Mutating a minibinder against a gas vesicle protein

The binder covers a surface where a helix lies beside beta strands on a gas vesicle protein from Eubacteriales. Nonpolar side chains form a patch there, bordered by polar and charged groups.

Target sequence: MGVVDVVRATEDFFRVVLNKDTSVIAVVPTEDGWNVRAEVIEDIEYLRERAKDDVVALYEVRLDRLLNILGFDRIDMRERDDFGSKG

Starting binder, 92 residues: SIIREVRRESRRVMREIEELAKRGENEKAVQAAARFLARLDEIQNDLRAAGASKDPLDEVARNMRIFIRLFNEAKRGDAAGVIETVREALAQ

Predicted starting complex, target first:
Amino acid sequence: MGVVDVVRATEDFFRVVLNKDTSVIAVVPTEDGWNVRAEVIEDIEYLRERAKDDVVALYEVRLDRLLNILGFDRIDMRERDDFGSKG
Amino acid sequence: SIIREVRRESRRVMREIEELAKRGENEKAVQAAARFLARLDEIQNDLRAAGASKDPLDEVARNMRIFIRLFNEAKRGDAAGVIETVREALAQ
């Protein structure tokens, strides 16, 4: 069971559970399965347009060896300026 | 309080999921678990943004673990697992 399967399982979970598209940015094997980091773009642009266009949430997701989701947490939230040129 | 509201909604949704699983309506049970997980995630994020204390955050985290378990059990059609999980959670 490879990285592509882990990425797909994570993306499917976020679509089904959070109704959000995700971009997986890291997959790390663990003793129990996998730790995955995924970015989600929050669509809050209308109410926060004076700050940035989008807010990016970083999630950490744990999966077991059978690709069941064991847990997920939002570990960071930032304005999407992509290159850190704005504060 | 937000803790009491989360517990009330959690119990209602757990019973709904249990009934759906007993009837073999696994896709509906998955969707009910998923909707509540999305709600729990929103509540957790709101509490963190507001600087909430540990108690409401712990209650939300506990419920997320329960509903992740229910989500996985329903997804694989494990009605016995769903029933056991709900029974354990409601006993607390």

The binder's second and third helices meet target F13, V16, V17 and L18 on the helix, Y59 on one strand, and the loop and strand from I69 to R74. All structures and binding outcomes here are computed, not measured. Each trial mutates the baseline, the best design so far, and is compared with it.

1. Q: What does I68S do in the binder's third helix? A: It is expected to reduce affinity. I68 rests against target I69, L70, G71 and F72, and with serine the model finds no reliable bound arrangement. A small polar side chain probably cannot replace that packing.

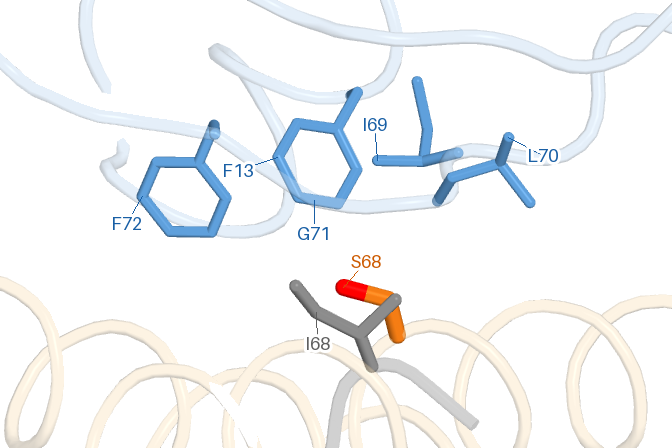
I68S, with the old side chain gray, the new one orange, and target F13, I69, L70, G71 and F72 blue. These views use one predicted model apiece and draw its polar contacts as dashes; only those that persist from model to model count as bonds in the text.

2. Q: How does F71Q+R76V fare on the same helix? A: It scores far below the baseline. Binder F71 covers target F13, V16 and V17, while R76 only grazes target N68; the mutant's placement is uncertain. Losing the aromatic ring is a plausible cause, but neither mutation is tested alone.

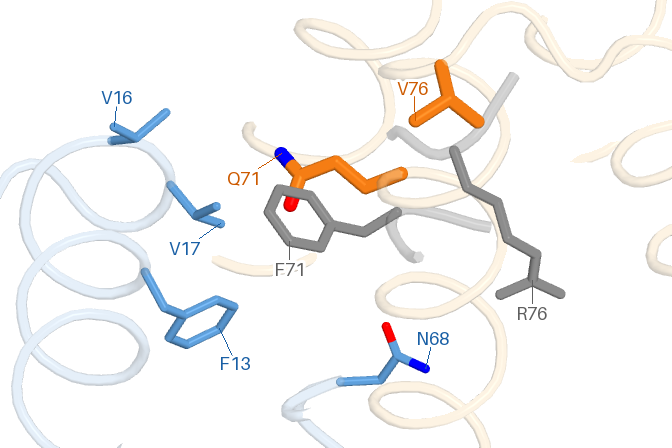
F71Q+R76V with target F13, V16, V17 and N68.

3. Q: What follows from L37A in the second helix? A: The design is far less likely to bind, by the model. Leucine reaches target V17, and the alanine version has no dependable fit. Shortening the side chain may leave a hydrophobic gap.

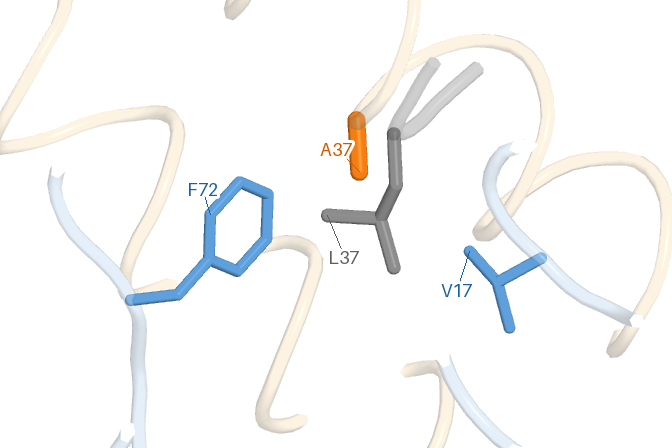
L37A beside target V17 and F72.

4. Q: What about its neighbor, A38V? A: This is expected to reduce affinity sharply. Alanine just brushes target V17 and L18, and valine yields no convincing complex. Its branched side chain may be too bulky here.

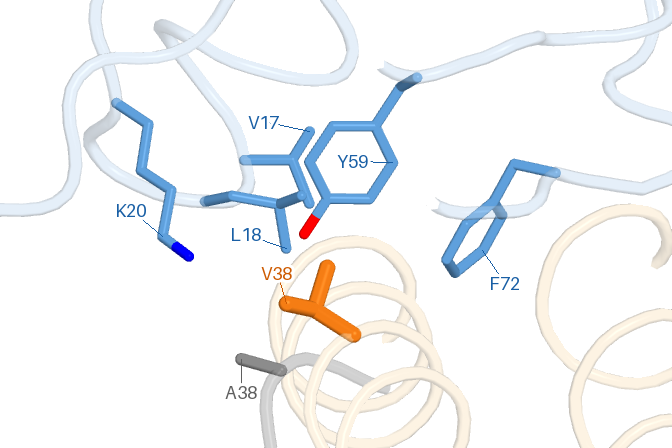
A38V with target V17, L18, K20, Y59 and F72.

5. Q: How does D41N, also in the second helix, compare? A: It is expected to enhance affinity and becomes the baseline. Asparagine keeps the hydrogen bond to target Y59 and the packing against L18 and F72, though it no longer packs against Y59. A neutral amide is probably easier than a charge to bury among these side chains.

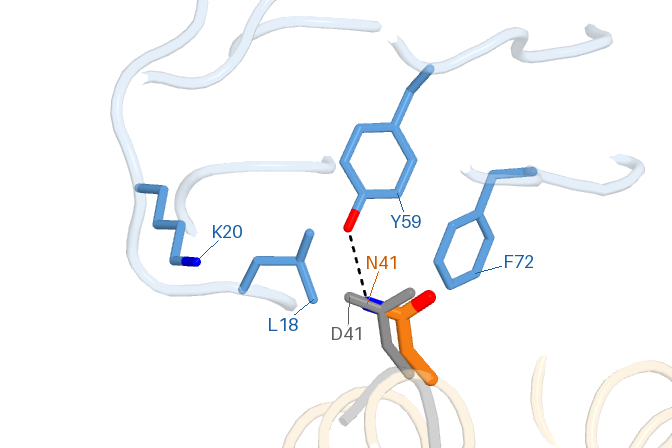
D41N among target L18, K20, Y59 and F72.

6. Q: What is the effect of F71Y? A: It scores below the baseline. The ring still meets target F13 and V17 but loses V16. In this design, the added hydroxyl may shift how the ring sits on the nonpolar patch.

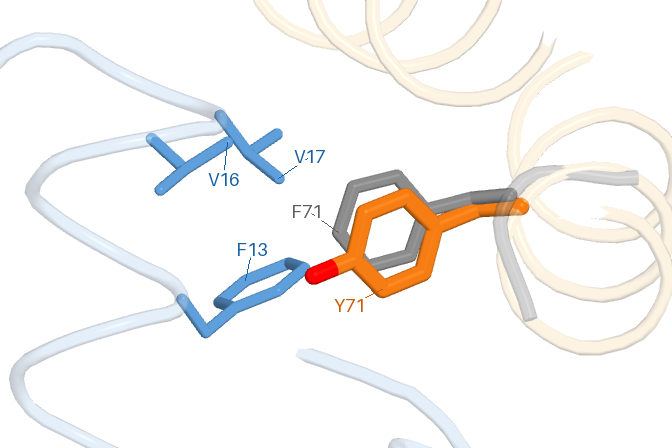
F71Y beside target F13, V16 and V17.

7. Q: What does N26L do in the second helix? A: It scores about level with the baseline and is not kept. Neither side chain makes lasting contact with the target. Binder L37 loses its packing against target V17, at no evident cost.

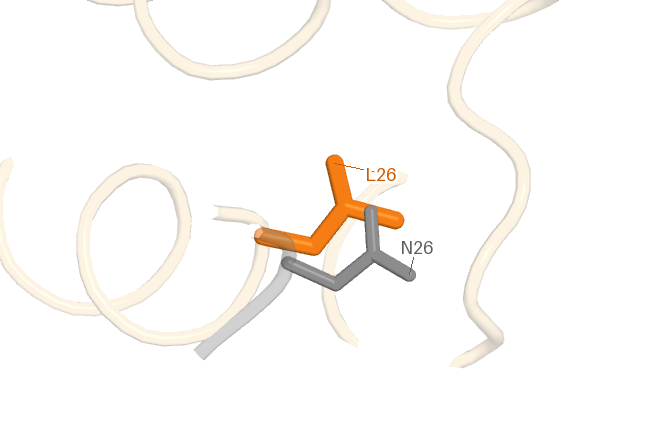
N26L, with no target residue near enough to draw.

8. Q: How does N45D fare farther along that helix? A: By the model, binding becomes much less likely. Asparagine lies against target R74, and although aspartate could in principle pair with arginine, no reliable complex emerges. Repulsion from the adjacent target D73 is one possible reason.

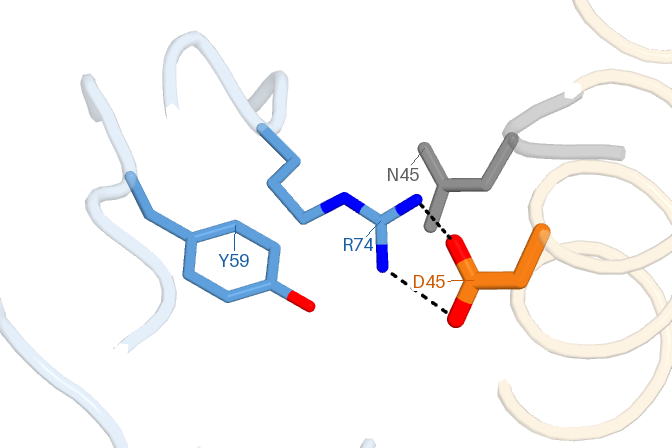
N45D with target Y59 and R74.

9. Q: What comes of L70I in the binder's third helix? A: It scores above the baseline and is carried forward with D41N. Neither side chain touches the target consistently, and binder L37 eases away from target V17. The contacts do not explain the gain.

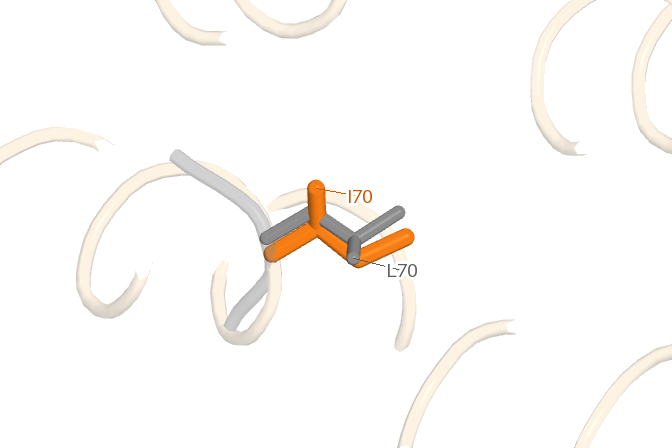
L70I, with no target residue within drawing range.

10. Q: Where does L37F+Q44N, in the second helix, land? A: Far below the baseline. Binder L37 lightly touches target V17 and F72, and Q44 skims target F72 and D73; the mutant cannot be placed with confidence. The larger ring may crowd the interface, though Q44N could contribute.

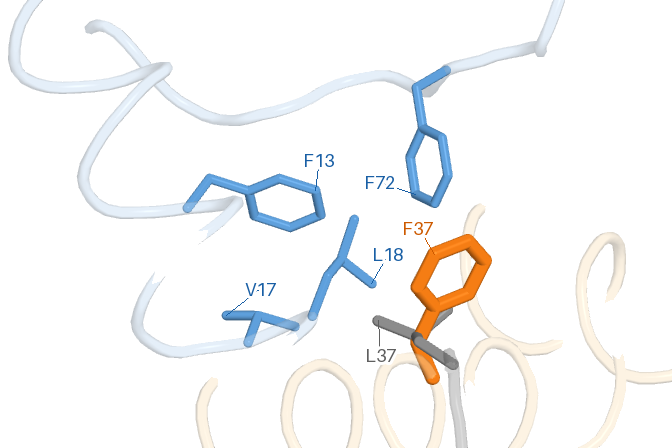
L37F with target F13, V17, L18 and F72.

11. Q: What happens with N41D+A52G? A: The pair is expected to reduce affinity greatly. Aspartate keeps the hydrogen bond to target Y59 and contact with F72, but trades packing against L18 for Y59, while binder I68 gains target I69. Binder position 52, in a loop, has no stable target contact either way. A penalty for restoring the charge would fit trial 5, but glycine may also loosen the loop.

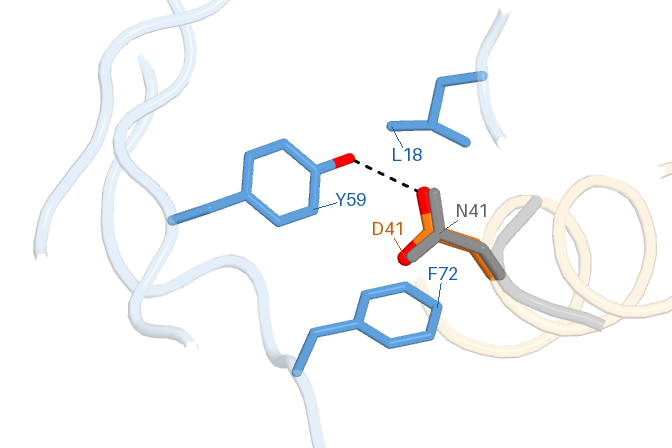
N41D beside target L18, Y59 and F72.

12. Q: How does N41W+R48Y, in the second helix, compare? A: It is far less likely to bind, by the model, and has no trustworthy bound structure. Binder N41 hydrogen-bonds to target Y59, and R48 forms a salt bridge with target D73. Tryptophan may not fit and tyrosine lacks the positive charge, but their effects cannot be separated.

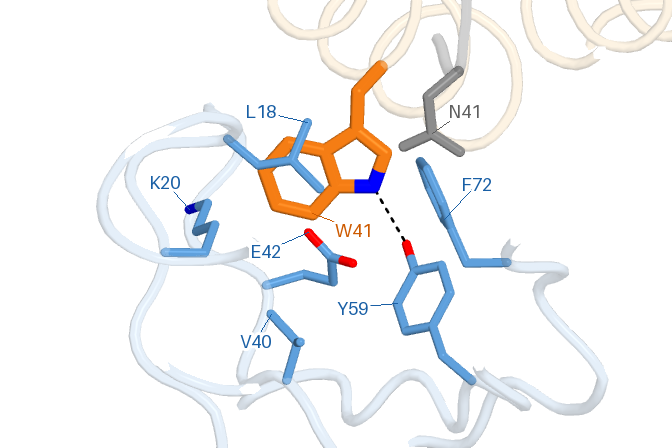
N41W with target L18, K20, V40, E42, Y59 and F72.

13. Q: What does I68L+F71Y do? A: It is expected to enhance affinity, and both mutations join the baseline. Binder position 68 exchanges target L70 for F13, I69 and G71 while keeping F72. Y71 retains target F13 but leaves V16 and V17. Elsewhere, binder A38 gains target V17, binder K75 forms a salt bridge with target D12, and binder N41 loses target L18. Leucine's shape may better span the target's helix and strand, though this trial alone cannot assign credit.

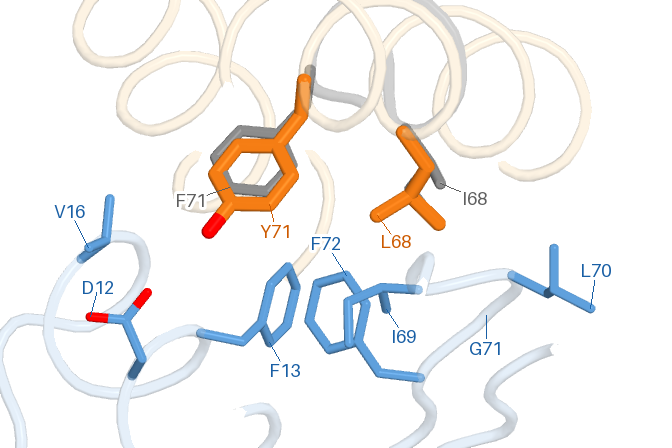
I68L+F71Y with target D12, F13, V16 and I69 through F72.

14. Q: What is the result of A38V+Q44Y? A: It scores far below the baseline. Binder A38 now sits against target V17, while Q44 only brushes target F72 and D73; the mutant has no settled placement. Crowding by valine would agree with trial 4, although tyrosine may add to the loss.

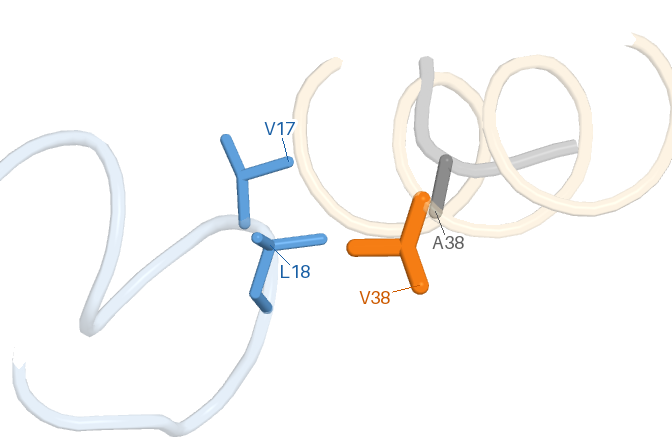
A38V beside target V17 and L18.

15. Q: How does Y71I fare? A: It is expected to reduce affinity substantially. Tyrosine's packing against target F13 gives way to a glancing contact with V17, even as binder L37 picks up target F13 and F72. Isoleucine probably lacks the reach and flat face of a ring.

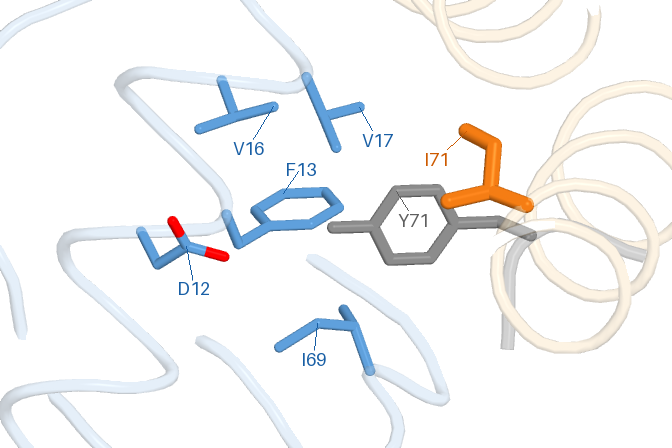
Y71I with target D12, F13, V16, V17 and I69.

16. Q: What about Y71F? A: Predicted affinity is essentially unchanged, so Y71 stays. Phenylalanine keeps target F13 and regains V16 and V17 without clear benefit. Since either ring serves alongside binder L68, the gain in trial 13 appears to come from I68L.

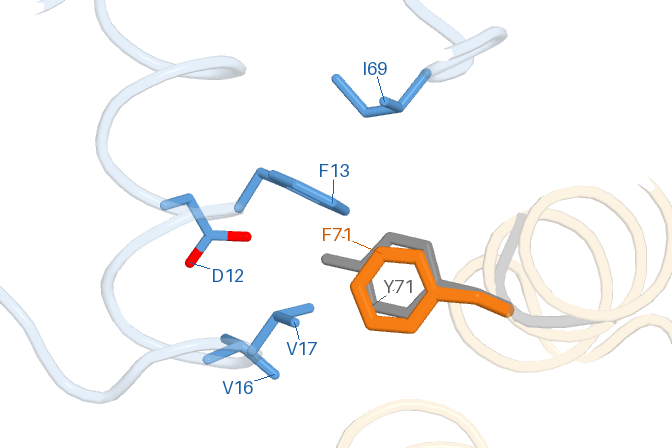
Y71F with target D12, F13, V16, V17 and I69.

The best design carries D41N+I68L+L70I+F71Y. It scores far above the start and has a confidently predicted interface.

Final sequence: SIIREVRRESRRVMREIEELAKRGENEKAVQAAARFLARLNEIQNDLRAAGASKDPLDEVARNMRIFLRIYNEAKRGDAAGVIETVREALAQ

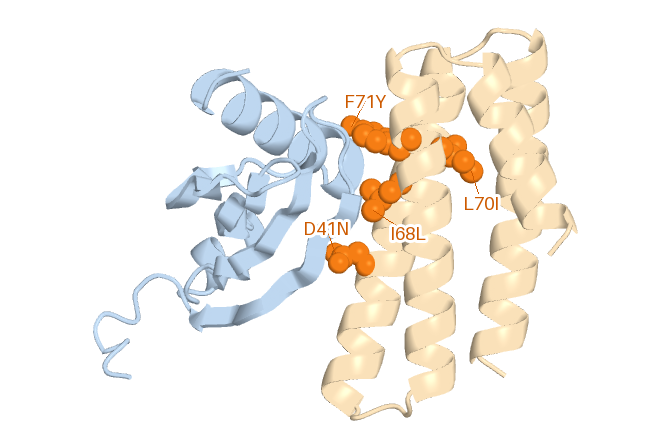
The whole final complex, with the target pale blue, the binder pale orange and the side chains that differ from the start as orange spheres.

The predictions favor a hydrophobic center over target F13, V16, V17 and F72. On the binder, that means leucine at 68, an aromatic ring at 71, leucine at 37 and a small alanine at 38, supported by A34 and M64. Tyrosine matches phenylalanine at 71 in the design with L68, but trails it in the earlier one with I68. Isoleucine is favored at 70 without steady target contact.

Around this center, the predictions favor neutral asparagines at binder 41, bonding to target Y59, and at 45, against target R74. Binder R48 and K75 supply positive charges for target D73 and D12, while binder N72 and R76 hydrogen-bond to the target's I69 backbone and N68, respectively. The model argues against aspartate at binder 41 or 45, alanine at 37, valine at 38, serine at 68 and losing the ring at 71. Bulky aromatics at 37, 41, 44 or 48 also look unfavorable, though that evidence comes only from paired mutations.